Sequence changes in a minibinder directed at a Rhodospirillales aldolase

The target is an aldolase from Rhodospirillales, possibly a single domain of it: MDALQELKEAHENKFKHEQNILFKAKIRRNRLVGLWAGDLMELSKSDAEKYAEELVELHIKDTGRDRLQVKIVDDFNRHGVHKSEHRIERQIQDFMLQAIEAVKNE

The starting design is a 94-residue minibinder: SPKKEYRHLAKDMKKLYEALLKGDYGKKISEEDKKTIERIVNSDSVDNYKDDAQILLKYLIKIFKTIDPEDIELYKDAKDLIKEFEELIKKINQ

Backbone model:
Amino acid sequence: MDALQELKEAHENKFKHEQNILFKAKIRRNRLVGLWAGDLMELSKSDAEKYAEELVELHIKDTGRDRLQVKIVDDFNRHGVHKSEHRIERQIQDFMLQAIEAVKNE
Amino acid sequence: SPKKEYRHLAKDMKKLYEALLKGDYGKKISEEDKKTIERIVNSDSVDNYKDDAQILLKYLIKIFKTIDPEDIELYKDAKDLIKEFEELIKKINQ
């Protein structure tokens, strides 16, 4: 039995599991962010759902850029929502933690 | 709407408060202040939001004075939340 090969395989399996959790969590996070932001922007329920879908699509097209925060900042400015970029970042982080926990408990 | 805005700020205050309790700042908040903060941030009612916003702002400023600026994320979090409560209160007082 090759202990080094077993260690490599265990590390690879852990990495793949973590990547799957992160992928699912980012989708859930972007939906949660979209519903939260839509509420603050006074969107109707239907329009808030469409907004959340749009944010999920941003993740699907992820090319390593963080477009989520930039989009929220711009949309808040257009809708007169007064929330700093730092507070928006904190909210996105909080939803990410929430989403990771939710995915782990599936 | 100012009432909806308050609901979001109260949730933000609750999160900041919970982070303070996990860290070293929980000992700097009196038990009387903890009771008042917890009553307000854990309430589902926004019937008294105008008064509650002013009360939360007062406690937030008191807490902010104890935050070490080297705790950068917590310091910025509290500072920005103060500004948001101040803007809400300006809208309420119009």

All structures and binding outcomes described here are computed predictions, and none comes from an experiment.

The first candidate makes the changes H8V/K76S and ranks far lower than the starting design, which remains the reference. In the reference, H8 on the binder's first helix hydrogen-bonds to target D39 and rests against L40, while K76 on its fourth helix lies against target H86. Valine cannot form that hydrogen bond, and serine has little of lysine's reach. The candidate cannot be placed reliably on the target, and either loss could be responsible.

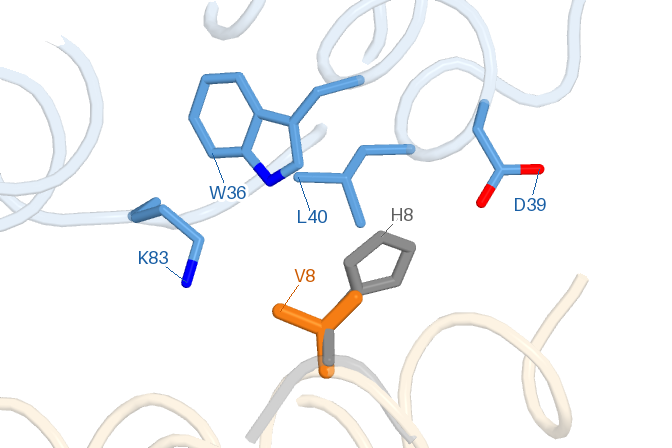
H8V near target W36, D39, L40 and K83, with the old side chain in gray, the new one in orange and target residues in blue. The close-ups each come from a single predicted structure, whose polar contacts are dashed; the discussion ignores those that don't recur across predictions.

With H8R/D77Q/E84R, the modelled interaction gets much weaker. Binder D77 forms salt bridges with target R87 and R90, and binder E84 forms one with target K83. Glutamine removes a negative charge from this basic patch and R84 adds a positive one, while R8 replaces the histidine that bonds to target D39. Charge mismatch is a plausible cause, although the binding mode is too uncertain to confirm it.

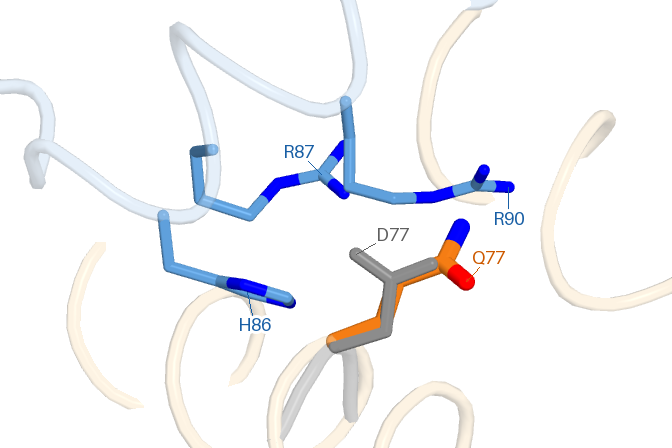
D77Q superposed on the reference pose, with target H86, R87 and R90.

K4Q/D80E/E84V is a far poorer predicted binder, with no dependable docking. The reference uses K4 on the first helix to pair with target D39 and E42, and D80 on the fourth to hydrogen-bond to target S84 and lie against R87. The candidate neutralizes both K4 and E84, the partner of target K83, and lengthens the acid at position 80. The separate effects cannot be distinguished.

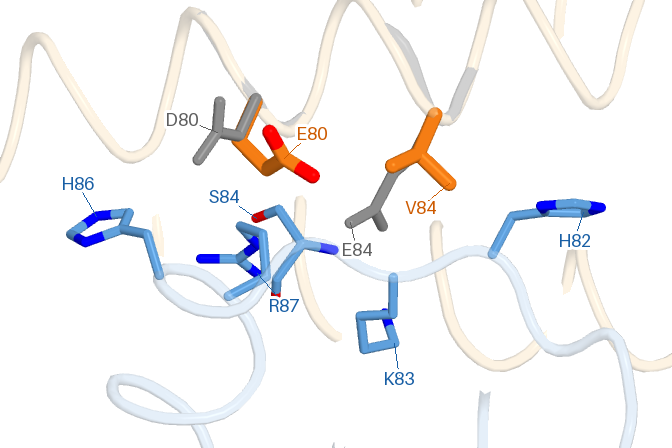
E84V and D80E superposed on the reference pose, with target H82, K83, S84, H86 and R87.

The candidate L9F/D12N/D77F ranks lower. Binder L9 only grazes target K83, but D12, on the same first helix, forms salt bridges with target K83 and R87. Together, D12N and D77F remove the acids that meet target R87 from both helices. The position of the binder becomes uncertain, which suggests that added aromatic bulk does not make up for the lost charges.

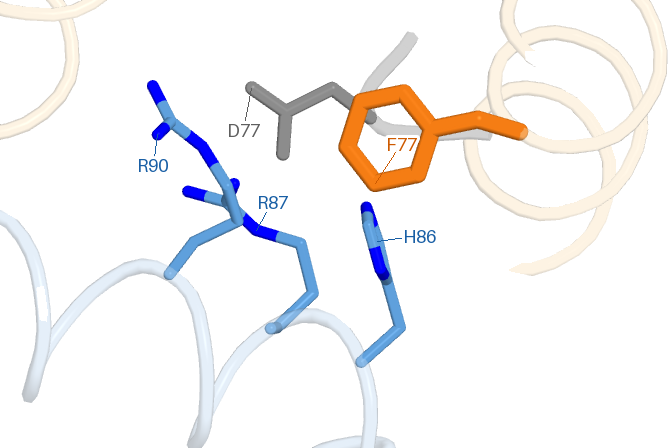
D77F superposed on the reference pose, with target H86, R87 and R90.

K76E alone weakens the modelled interaction. The lysine lies against target H86 without forming a salt bridge, and the glutamate variant has no well-defined placement. Lysine's longer hydrocarbon stretch may suit the histidine ring better, or the charge reversal may be unfavorable beside the binder's own D77 and D80. Adding acid near the target's basic patch is evidently not always helpful.

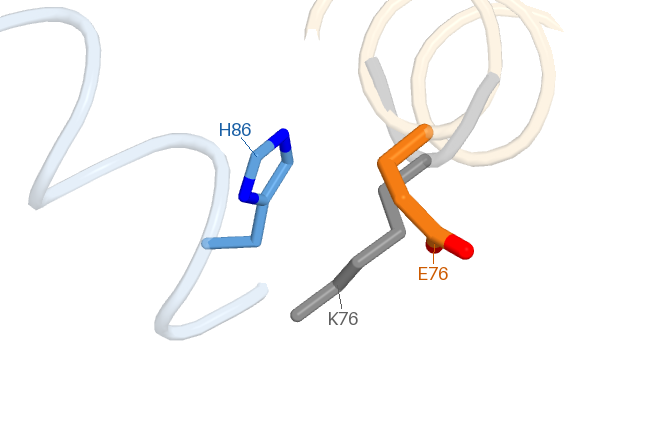
K76E beside target H86.

For E84A/K91R, the ranking falls far below the reference and the docking is unreliable. Binder K91, near the end of the fourth helix, makes only glancing contact with target H82, and arginine preserves its charge. Alanine at binder position 84 cannot form the salt bridge to target K83. That loss is the likelier cause, though it is not tested separately.

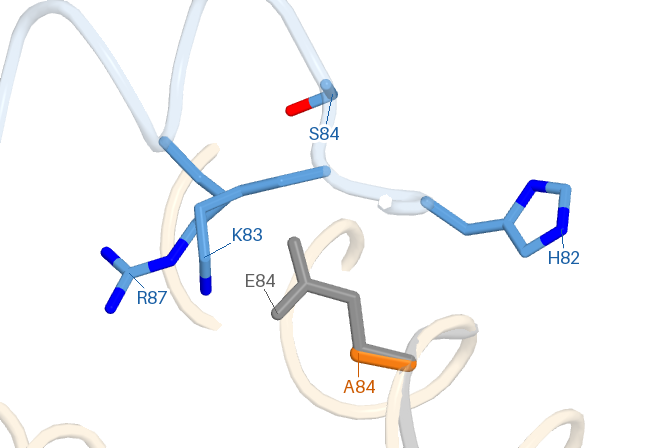
E84A superposed on the reference pose, with target H82, K83, S84 and R87.

The single change K4D gives a much poorer predicted binder. The lysine both lies against and pairs with target D39 and E42, whereas aspartate would bring a short, negatively charged side chain to these acids. No trustworthy complex emerges. The simplest inference is that this acidic edge of the site needs a positive partner.

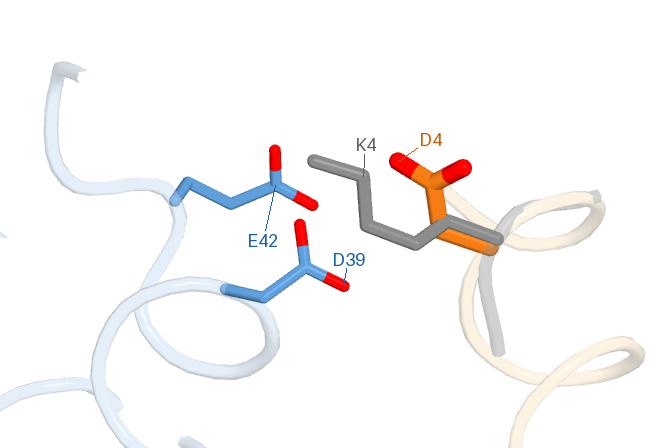
K4D superposed on the reference pose, with target D39 and E42.

V46I/L57Y/I61L ranks about level with the reference and is not carried forward. Binder position 46 is in a loop, positions 57 and 61 are in the third helix, and none makes lasting contact with the target before or after. Elsewhere, binder R7 gains a salt bridge to target D39, with no evident benefit to the ranking.

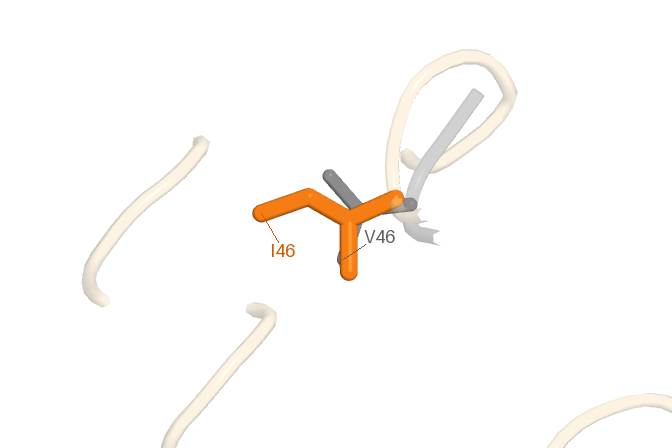
V46I, with no target residue close enough to be drawn.

Under H8E/K76E/D80E, the modelled interaction becomes far weaker and the binding mode is unresolved. Glutamate at binder position 8 would face target D39 in place of a hydrogen-bonding histidine, which probably introduces repulsion. K76E is already unfavorable alone, and D80E may disturb the hydrogen bond to target S84.

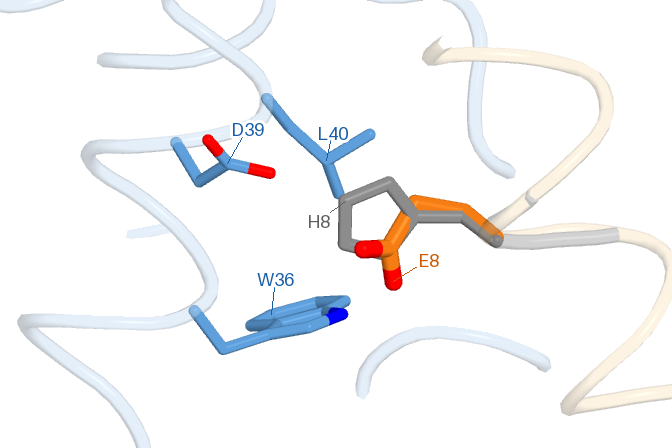
H8E superposed on the reference pose, with target W36, D39 and L40.

K15R/K76T/D80Y is a poorer predicted binder. K15, on the binder's first helix, forms a salt bridge with target D94 that arginine could in principle preserve. Threonine, however, shortens the side chain lying on target H86, and tyrosine puts a large neutral ring where aspartate meets target S84 and R87. The complex is too uncertain to show which change matters most.

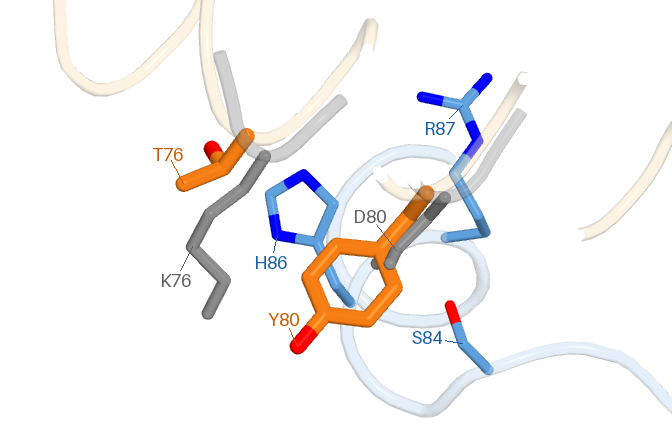
D80Y and K76T near target S84, H86 and R87.

The pair I61K/T66I ranks higher and becomes the reference. Both positions lie in the binder's third helix, and neither the old nor the new side chains contact the target consistently. Their contacts therefore do not explain the gain, which may be an indirect effect on the helix bundle. In the new reference, binder D77 also hydrogen-bonds to target H86.

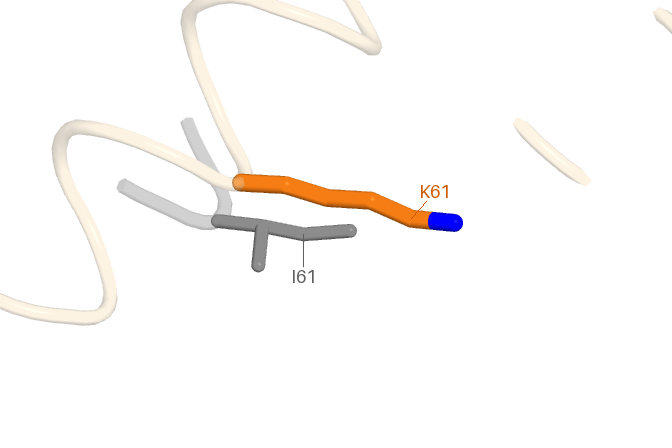
I61K, with no target residue close enough to be drawn.

R7M/D77N ranks far below this reference and cannot be docked with confidence. Binder R7, on the first helix, has no persistent target contact in the reference, whereas D77 engages target H86, R87 and R90. Asparagine is nearly the size of aspartate but cannot form its salt bridges. The result points to a need for the charge at position 77, although R7M may contribute.

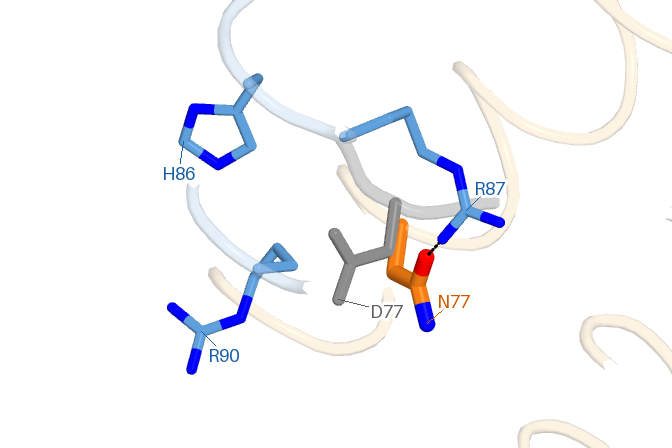
D77N near target H86, R87 and R90.

With K4R/F64Y, the modelled interaction gets stronger, and both changes enter the reference. Binder K4 forms salt bridges with target D39 and E42 and packs against D39. R4 instead hydrogen-bonds to the backbone of D39 and packs against both acids. Its broad guanidinium group may fit this edge better while keeping the positive charge. Position 64, in the third helix, stays clear of the target, but an indirect contribution cannot be excluded.

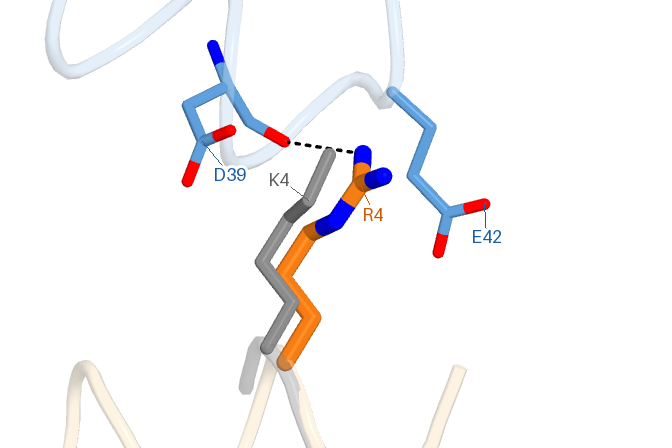
K4R beside target D39 and E42.

The candidate H8E/K15E/K76E is a much poorer predicted binder, without a credible placement. In the reference, H8 bonds to target D39 and rests on D39 and L40, K15 pairs with target D94, and K76 lies on target H86. The new glutamates at positions 8 and 15 would each face an aspartate, so repulsion probably adds to the known cost of K76E.

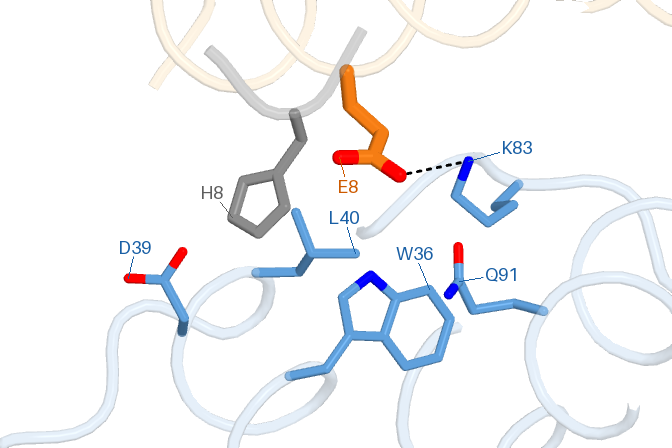
H8E near target W36, D39, L40, K83 and Q91.

K15E/E84A/E87F also ranks far lower. It removes the partners for the salt bridges to target D94 and K83, and places an acid opposite D94. Binder E87, on the fourth helix, has no regular target contact to lose. Because the docking is uncertain, the value of phenylalanine there cannot be judged.

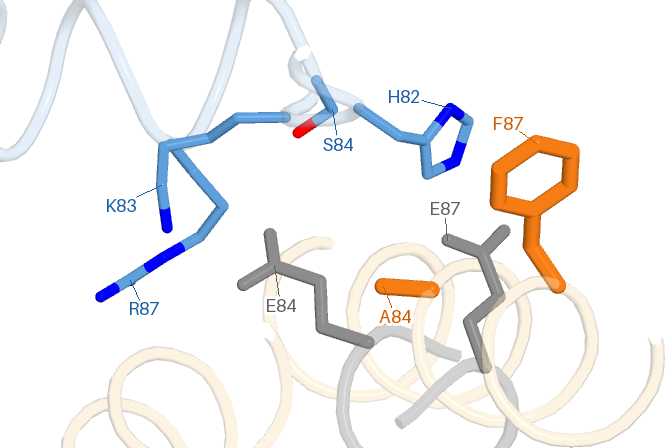
E84A and E87F near target H82, K83, S84 and R87.

D77E/E84I weakens the modelled interaction greatly and leaves the binder's position in doubt. Glutamate keeps the charge at binder position 77, but its extra methylene may misalign the bonds to target H86, R87 and R90. Isoleucine at position 84 cannot pair with target K83. Every candidate that replaces E84 ranks far lower, though each carries other changes too.

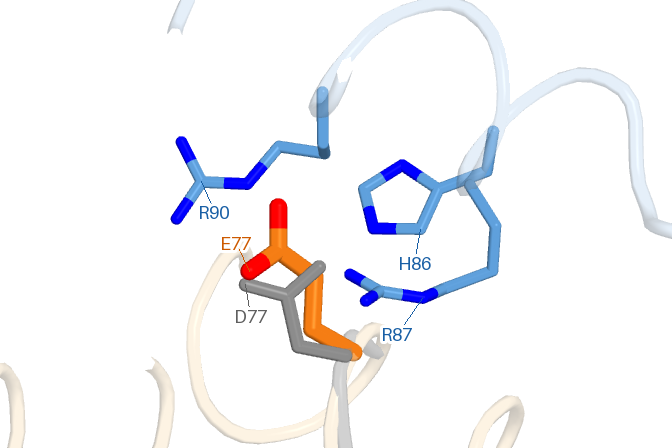
D77E superposed on the reference pose, with target H86, R87 and R90.

K15F on its own ranks lower than the reference. The lysine's salt bridge to target D94 disappears, and the phenylalanine only brushes that residue. In this setting, the ring appears to gain too little packing to repay the lost charge pair.

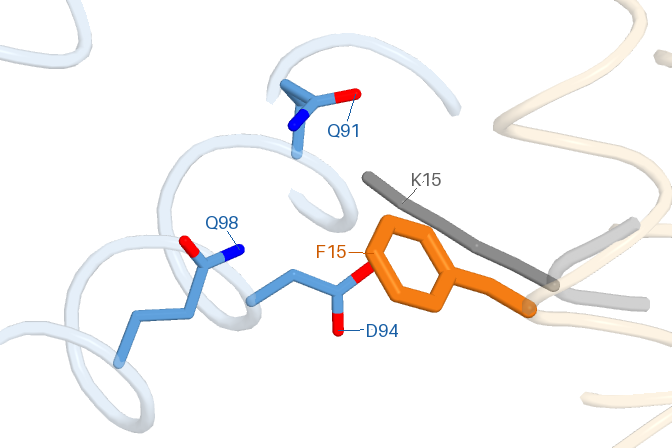
K15F near target Q91, D94 and Q98.

The single change E87L gives a better predicted binder and is carried forward. The binder's glutamate makes no sustained contact with the target, whereas leucine packs against H82 in a target loop. A nonpolar side chain probably suits the face of the histidine ring, extending the interface without giving up a salt bridge to the target.

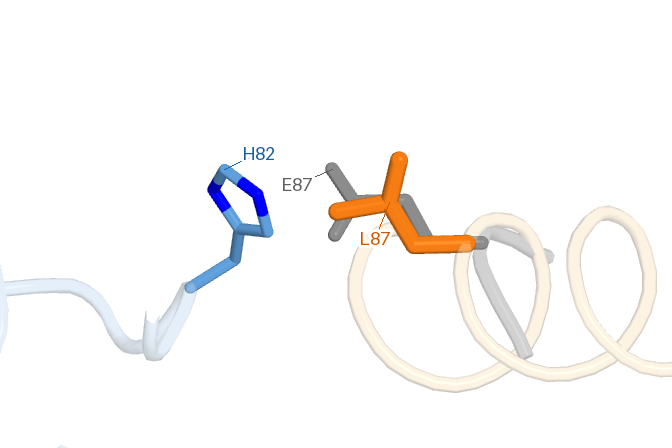
E87L beside target H82.

K15F/L16I/L81V strengthens the modelled interaction and becomes the reference. Binder F15 again gives up the salt bridge to target D94, but now packs against target R90 and D94. V81, on the fourth helix, packs on target R87, where leucine had no stable contact, while position 16 remains out of contact. Binder E73 also gains packing on target H86 and R90 and a backbone hydrogen bond with H86. Since K15F alone was unfavorable, the accompanying changes, or the leucine now at position 87, may let the helices settle differently. No single change can be given the credit.

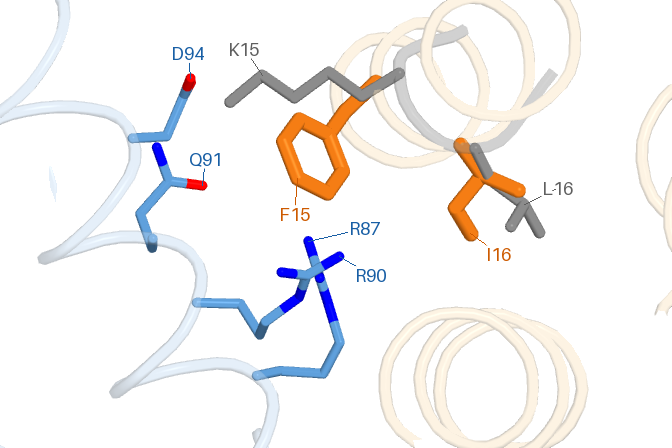
K15F and L16I near target R87, R90, Q91 and D94.

This last candidate is the best overall. It carries K4R/K15F/L16I/I61K/F64Y/T66I/L81V/E87L, ranks far higher than the starting design, and has a confidently predicted interface.

Its sequence is: SPKREYRHLAKDMKFIYEALLKGDYGKKISEEDKKTIERIVNSDSVDNYKDDAQILLKYLKKIYKIIDPEDIELYKDAKDVIKEFELLIKKINQ

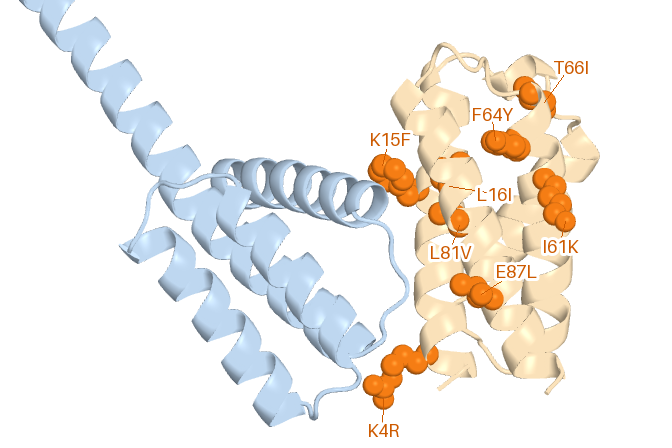
The whole final complex, with the target in pale blue, the binder in pale orange and side chains that differ from the start as orange spheres.

The predictions favor a binder whose first and fourth helices match the target's charges locally. The basic patch of target K83, R87 and R90 is best met by binder acids D12, D77 and E84, supported by E73, with D80 hydrogen-bonding to target S84. The acidic edge at target D39 and E42 favors a long, positive side chain at binder position 4, arginine in the best design, along with R7 and the hydrogen-bonding H8, which also covers target L40. Around these polar contacts, the predictions favor packing by binder K76 on target H86, L87 on H82 and V81 on R87. Position 15 takes lysine to pair with target D94, or phenylalanine where the surrounding sequence lets it pack on target R90 and D94.

The clearest changes to avoid are acids at binder positions 4 and 76, each unfavorable alone. Evidence from combined changes also argues against acids at positions 8 and 15, and against replacing H8, D12, D77, D80 or E84, even with a similar side chain.